Scientist: How does a binder grip exposed strands and a neighboring helix where greasy side chains lie among charged ones? It has to cover the former without stranding the latter away from water. Our target is a BFN domain-containing protein from Nitrososphaerota: MLGREDEYVSARISYVGFVDQVGLEGVVILKAEDGREFPMRAFSGEVARHISRFQEGDKGAIPTIYNLVEEIAAMADLMLTEVRVYQSGTVLRANLYFQGRKGEIVLRNYRASDSIALASYYDTPIKVRKSLFEEALEH

The starting binder is a nanobody, numbered sequentially along its chain: QLQLVESGGGLVQAGGSLRLSCTASGSAIIMGWFRQGPGKEREFVASILVLDGSTYYVDSVKGRFTISRDNAKNTLYLQMNSLKSEDTAVYYCAAITSEDKFGFKHWGKGTRVTVSS

Folding the sequences together gives this model.
Amino acid sequence: MLGREDEYVSARISYVGFVDQVGLEGVVILKAEDGREFPMRAFSGEVARHISRFQEGDKGAIPTIYNLVEEIAAMADLMLTEVRVYQSGTVLRANLYFQGRKGEIVLRNYRASDSIALASYYDTPIKVRKSLFEEALEH
Amino acid sequence: QLQLVESGGGLVQAGGSLRLSCTASGSAIIMGWFRQGPGKEREFVASILVLDGSTYYVDSVKGRFTISRDNAKNTLYLQMNSLKSEDTAVYYCAAITSEDKFGFKHWGKGTRVTVSS
């Protein structure tokens, strides 16, 4: 499996919001430690709203699917510890890293937007494949 | 603190063209144009994501209006072609900065566009 050593860098969400007044489409700007920025676009404004309220600490007023994931994971003694974002074809995907008593479990190929929302819910690190910061600038 | 100053409004005949400009005093994440026609609520027209230039339009202006930005001049443009009487409105420049949570929080005073038949 050549190429599995692709480098990931830590990133934070430097902005989350909508691209329009109605809130149909979200945007997240991910900023690497070196200052490079990458825009994640073309996802539901509802997910952007979840990311924003999780960043503000609002996790429990009305349970959502993110609360359900945490409850089920906890029943299995699993905790989300890292999300890694990469591009597959023309779409952004993410792998979810859970730590349990028996070791690490990796769940693969989820939507990047949902995975970043889950990372915001857990307040866990987000890593981004380094090459995405160069490809995003070309568009 | 962000100041937005529009210009380029005026009287134009139906089928004609007009270009609006908006100069910004500082940095924005998203810039856009809104308009308010007589007796109507302010409505979204177009926006642009500063980082990568992606654009978004309301359906009624697609193919007729083009939003663009000159990064060096920190100036937002709206090229309006094939104008119709229904495009008559006050046009507002708006922006979202990195400190804003949601929604456009920074507004210009507007520039008036009148389309005559």
């Amino acid at each position: 499996m050549l190429g599995r050593e692709d480098e990931y860098v830590s990133a934070r969400i430097s902005y989350v919001g909508f691209v329009d007044q109605v809130g149909l489409e979200g945007v997240v700007i991910l900023k690497a430690e070196d200052g490079r920025e990458f825009p994640m676009r073309a996802f539901s404004g509802e997910v952007a709203r979840h990311i924003s309220r999780f960043q503000e600490g609002d996790k429990g007023a009305i349970p959502t699917i993110y609360n359900l994931v945490e409850e089920i994971a906890a029943m299995a003694d699993l905790m989300l510890t890292e999300v890694r974002v990469y591009q597959s074809g023309t779409v952004l995907r993410a792998n979810l890293y859970f730590q349990g008593r028996k070791g690490e479990i990796v769940l693969r190929n989820y939507r990047a937007s949902d995975s970043i929302a889950l990372a915001s819910y857990y307040d866990t690190p987000i890593k981004v494949r380094k090459s995405l910061f160069e490809e995003a600038l070309e568009h | 603190q962000l100041q937005l100053v529009e210009s380029g409004g005026g009287l134009v005949q139906a089928g004609g063209s007009l270009r609006l400009s908006c100069t910004a005093s500082g940095s924005a994440i998203i810039m856009g144009w809104f308009r308010q026609g007589p007796g109507k609520e302010r409505e979204f027209v177009a926006s642009i994501l500063v980082l990568d230039g992606s654009t978004y339009y309301v359906d009624s202006v697609k193919g007729r209006f083009t939003i663009s930005r000159d990064n060096a001049k920190n100036t937002l443009y709206l090229q309006m072609n094939s104008l119709k009487s229904e495009d008559t409105a006050v046009y507002y420049c708006a922006a979202i900065t990195s400190e804003d949570k949601f929604g456009f929080k920074h507004w210009g005073k507007g520039t008036r566009v009148t389309v005559s038949s």

Colleague: Every structure and outcome here is computed, and none has been tested experimentally. Each mutant is built on and compared with the best design so far, the reference.

Scientist: Binder S47 hydrogen-bonds to the backbone of target V19, and binder D100 grazes target Y15. What does S47->Y + D100->S do?

Colleague: Predicted binding is greatly reduced, and no reliable pose emerges. Tyrosine may be too bulky for the serine's place, but either swap could be responsible.

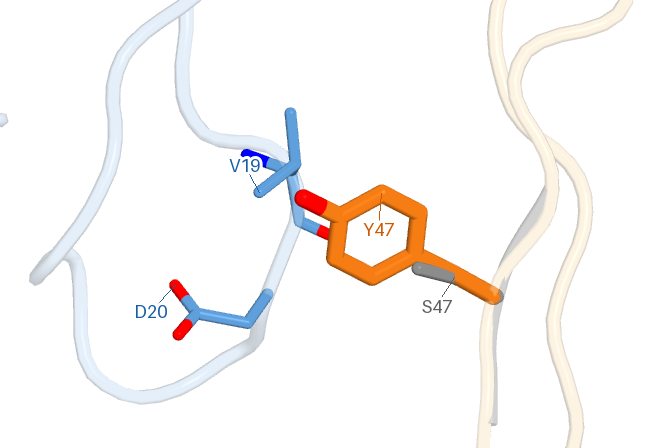
S47->Y overlaid on the earlier pose near target V19 and D20, with the old side chain gray, the new one orange and target residues blue. Each close-up shows one of several predicted models, with close polar atoms joined by dashes; the text follows the consensus of the predictions, so the two can differ.

Scientist: And I29->L + F102->R? Binder I29 rests on target Y15 and I29, and binder F102 on target G17, F18, A48 and S52.

Colleague: That is computed to be strongly unfavorable. The binder cannot be placed confidently, perhaps because arginine suits that largely nonpolar patch poorly, though the swaps aren't separated.

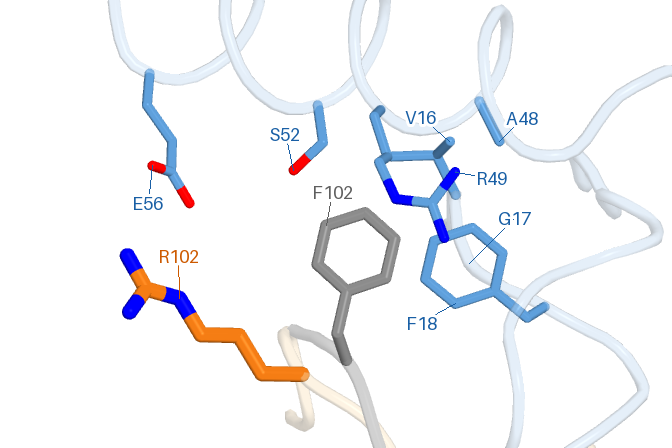
F102->R beside target G17, F18, A48 and S52.

Scientist: Binder E99 has no lasting target contact. What about E99->G?

Colleague: Predicted binding is essentially unchanged. Glycine makes no steady contact either, and the reference stays.

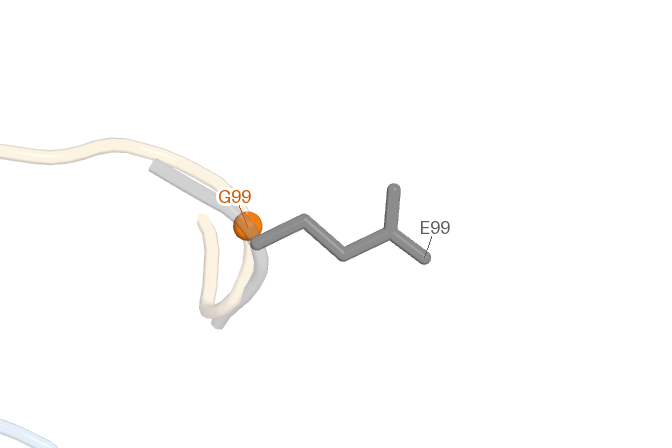
E99->G, with no target residue near enough to draw.

Scientist: Take S54->K + I96->K. Binder S54 touches and hydrogen-bonds to target R41, while binder I96 leans on target Y15.

Colleague: Predicted binding is improved, making this the reference. K96 hydrogen-bonds to the backbone of target F18, the backbones of binder D100 and K101 bond to target Y15, and K101 meets target V16. These gains plausibly outweigh placing K54 near the like charge of target R41.

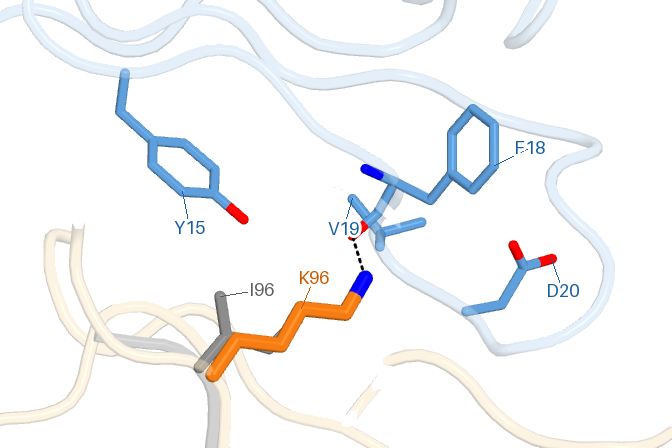
I96->K near target Y15, F18, V19 and D20.

Scientist: Binder Y56 lies against target V19 and E25. How does Y56->A fare?

Colleague: Predicted binding drops sharply. Alanine keeps no steady contact, and although binder F44 picks up target Q21, that apparently cannot replace the ring's packing.

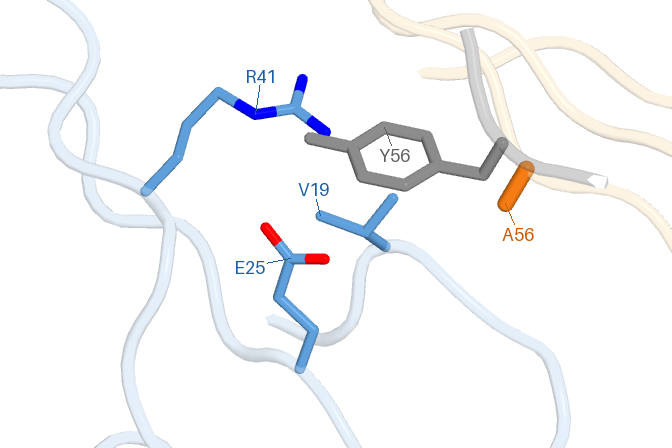
Y56->A near target V19, E25 and R41.

Scientist: What about K96->R + K101->R? Binder K96 bonds to the backbone of target F18. Binder K101 contacts target Y15, V16, F18 and S52, and forms a salt bridge with target E56.

Colleague: The pair is computed to be unfavorable. R96 bonds to the target backbone at F18 and D20, while R101 gains target Q55 but loses Y15 and E56. Those losses may be the cost: keeping a charge need not keep its geometry.

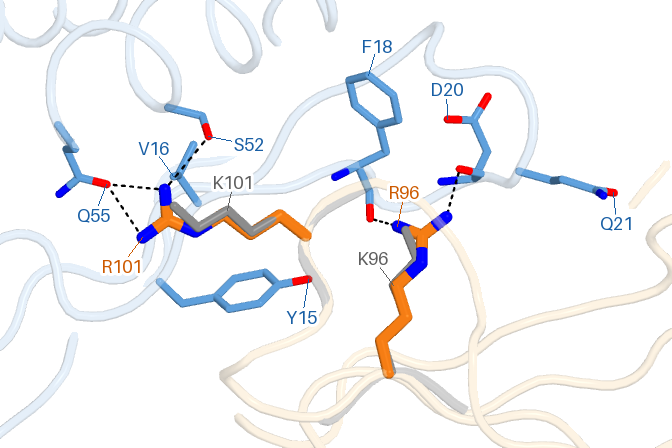
K96->R + K101->R among target Y15, F18, D20, S52 and Q55.

Scientist: Binder L51 covers target I29, E37 and P39, and binder D52 touches target P39 and pairs with target R41. What follows from L51->V + D52->W?

Colleague: A large reduction in predicted binding. W52 takes over the leucine's patch, V51 loses steady contact, and binder L49 leaves target R41. The ring seemingly cannot repay the lost packing and salt bridge.

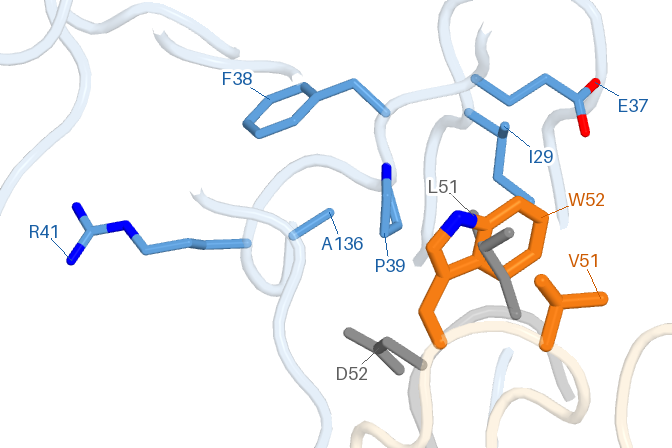
L51->V + D52->W beside target I29, E37, P39 and R41.

Scientist: Consider S98->T + F102->Y. Binder S98 brushes target Y15, and binder F102 sits against target G17, F18, A48, R49 and S52.

Colleague: Predicted binding is reduced. T98 still only brushes Y15. Y102 hydrogen-bonds to target S52 but loses G17 and A48, and binder K101 loses its bond to target Y15. The hydroxyl may pull the ring out of its seat.

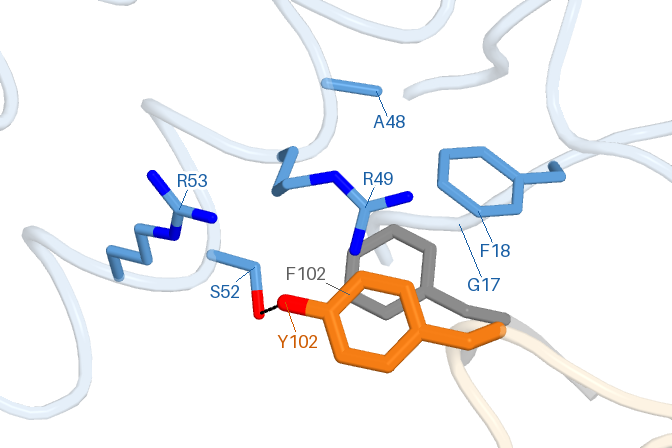
F102->Y near target G17, F18, A48, R49 and S52.

Scientist: Y56->F removes the hydroxyl from the binder ring on target V19 and E25. What happens?

Colleague: It is computed to be favorable and becomes the reference. F56 keeps those contacts and adds target D20 and L24, while binder F44 reaches target Q21. Given the alanine result, the ring seems to be what matters, and it may settle better without the hydroxyl.

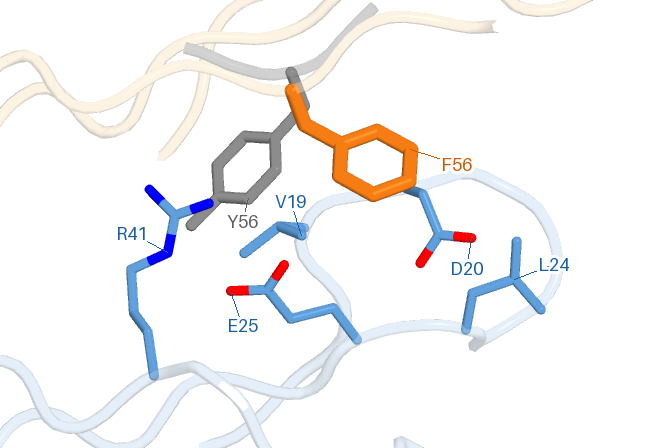
Y56->F beside target V19, D20, L24 and E25.

Scientist: And K101->L, at the binder lysine spanning target Y15, V16, F18, S52 and E56?

Colleague: Predicted binding falls steeply. Leucine keeps only the backbone bond to target Y15, and packing on target D20 and P39 thins elsewhere. Like arginine, it lacks the bridge to target E56, suggesting that lysine's amine fits particularly well.

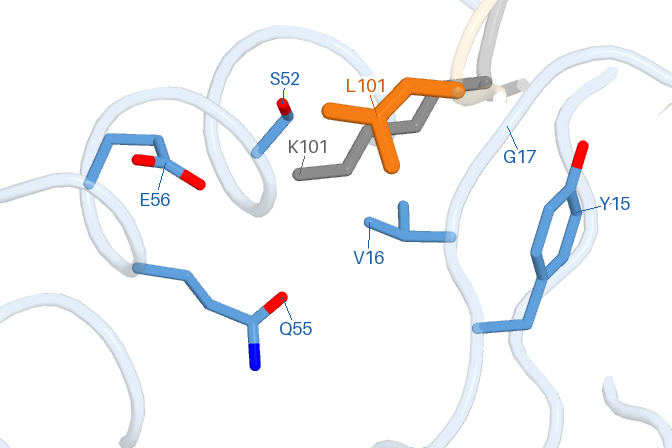
K101->L near target Y15, V16, S52 and E56.

Scientist: Binder L49 rests on target V27 and P39, and binder D100 bonds through its backbone to target Y15. What of L49->D + D100->M?

Colleague: It is computed to be highly unfavorable, with no dependable pose. Burying a carboxylate against nonpolar residues is probably costly, though the methionine may contribute.

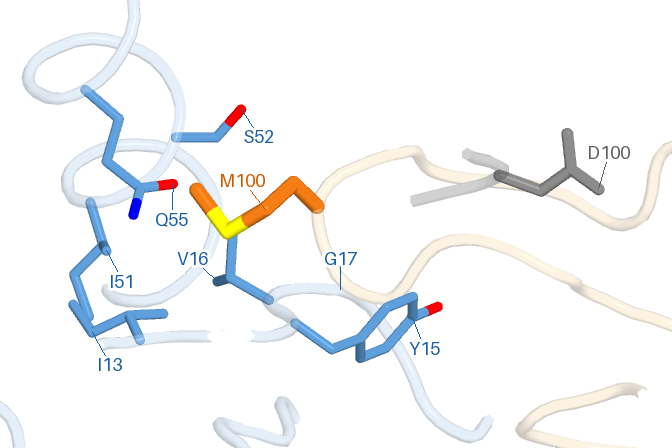
D100->M overlaid on the earlier pose near target Y15, V16 and G17.

Scientist: Then D100->I alone, at that same backbone contact with target Y15?

Colleague: Predicted binding is greatly reduced. The backbone bond survives, but binder F56 loses target D20 and L24, and binder K101 its bond to target S52. The local contact doesn't explain this; aspartate might help shape the loop.

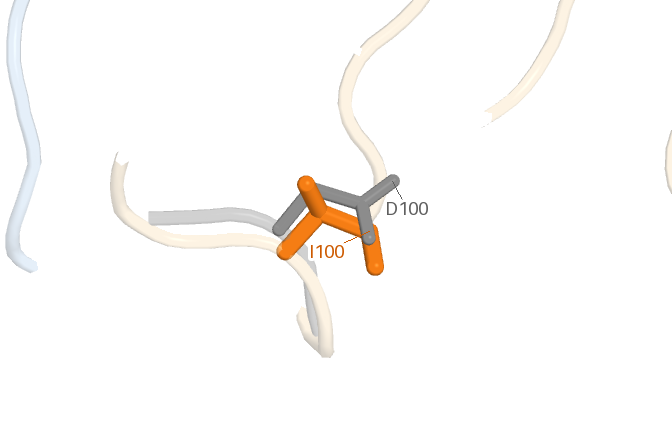
D100->I, with no target residue close enough to show.

Scientist: What does K54->S + E99->G give? Binder K54 now has a backbone bond to target R41, and binder E99 still has no steady partner.

Colleague: Improved predicted binding, so both swaps enter the reference. The restored S54 touches and hydrogen-bonds to target R41, which the backbone of binder T55 also engages. G99 makes no steady contact and was neutral alone earlier, so serine probably supplies the gain.

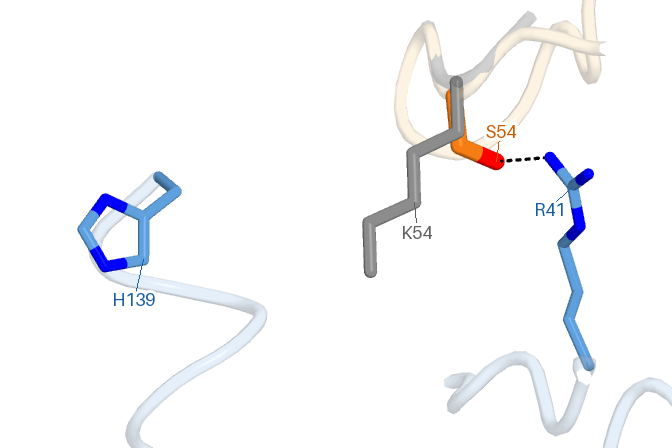
K54->S near target R41 and H139.

Scientist: How about S47->R + F102->N? Binder S47 bonds to the backbone of target V19, and binder F102 lies between the target's F18 strand and A48 helix.

Colleague: This mutant is computed to be very unfavorable. No trustworthy pose remains, so crowding by arginine and loss of the ring are only candidate explanations.

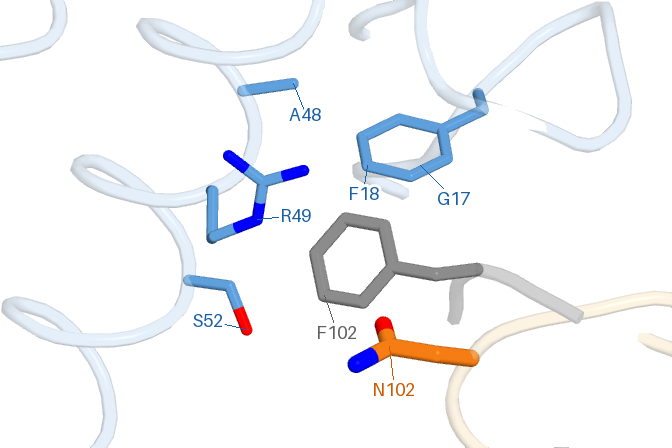
F102->N overlaid on the earlier pose near target G17, F18, A48, R49 and S52.

Scientist: Binder I29 touches target Y15, and binder L49 target V27 and P39. What comes of I29->P + L49->I?

Colleague: Predicted binding is much reduced. P29 still meets target Y15, while I49 contacts target V19, V27 and R41. Despite some new packing nearby, binder T55 loses its bond to target R41, and binder F56 loses target D20 and L24. Isoleucine's branching may displace its neighbors, or proline may distort its loop.

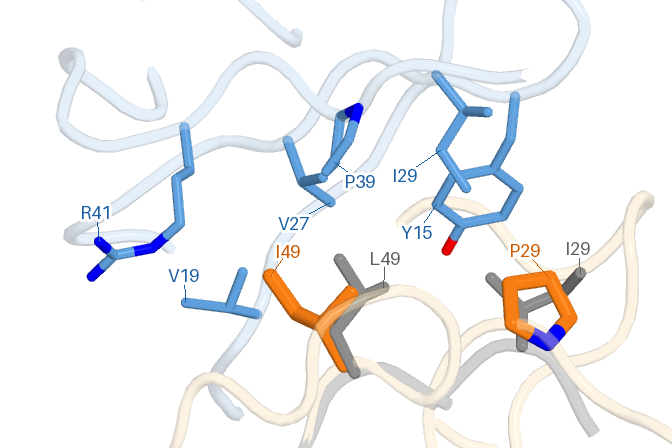
I29->P + L49->I among target Y15, V19, V27, P39 and R41.

Scientist: Binder K96 bonds to the backbone of target F18. What about K96->L?

Colleague: The predicted loss of binding is large. Leucine only skims target Y15 and F18, binder I30 and D100 lose contacts with target Y15, and binder F102 leaves target R49. Neither leucine nor the original isoleucine offers a side-chain hydrogen bond, which may anchor this loop.

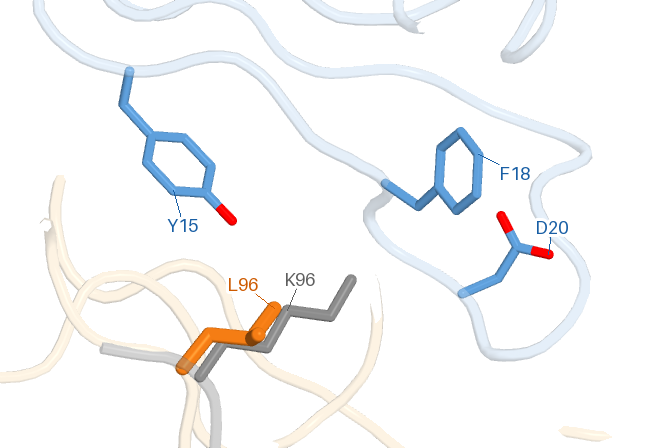
K96->L near target Y15, F18 and D20.

Scientist: And S54->N + F104->I? Binder S54 bonds to target R41, while binder F104 lightly touches target V19, D20 and Q21.

Colleague: Together they are computed to be strongly unfavorable. N54 touches target R41 without the hydrogen bond, I104 grazes only target Q21, and binder F102 loses target A48. Either the missing bond or the missing ring could matter.

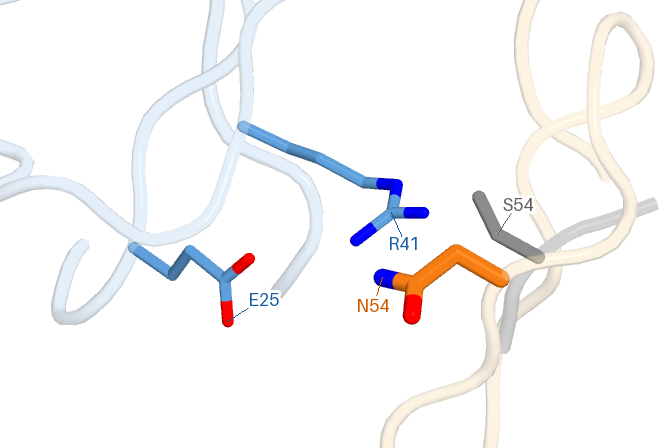
S54->N beside target E25 and R41.

Scientist: Which design comes out best?

Colleague: The one carrying Y56->F + I96->K + E99->G, with binder position 54 back to serine. Its predicted binding is greatly improved over the start, and its interface is modelled confidently: QLQLVESGGGLVQAGGSLRLSCTASGSAIIMGWFRQGPGKEREFVASILVLDGSTFYVDSVKGRFTISRDNAKNTLYLQMNSLKSEDTAVYYCAAKTSGDKFGFKHWGKGTRVTVSS

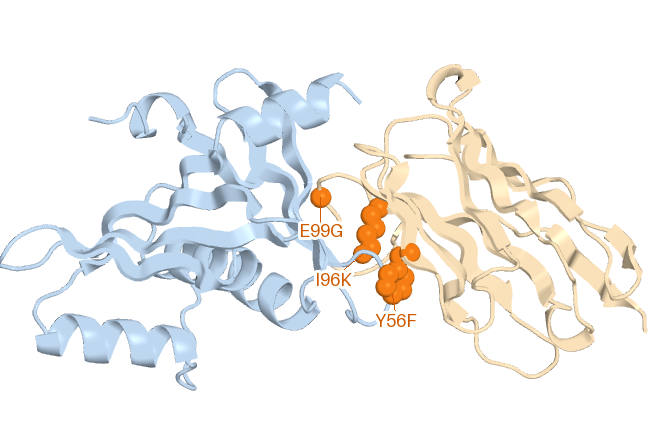
The final complex, with the target pale blue, the binder pale orange and side chains that differ from the start as orange spheres.

Scientist: So what does this target want from a binder?

Colleague: The predictions favor nonpolar packing framed by well-placed polar bonds. The packing comes from binder F56 on target V19 and L24, binder F102 between strand and helix, and binder L49 and L51 over target V27, I29 and P39. Binder lysines suit 96, reaching the backbone of target F18, and 101, reaching target S52 and E56. Small serines suit binder 47 and 54, bonding to the target's V19 backbone and R41. Aspartate is favored at binder 100, while 99 tolerates glycine.

They disfavor removing the binder's ring at 56 or putting the tested aliphatic side chains at 96, 100 or 101. Less certainly, because those swaps come in pairs, they also argue against bulk at binder 47, charge at 49 and replacing F102.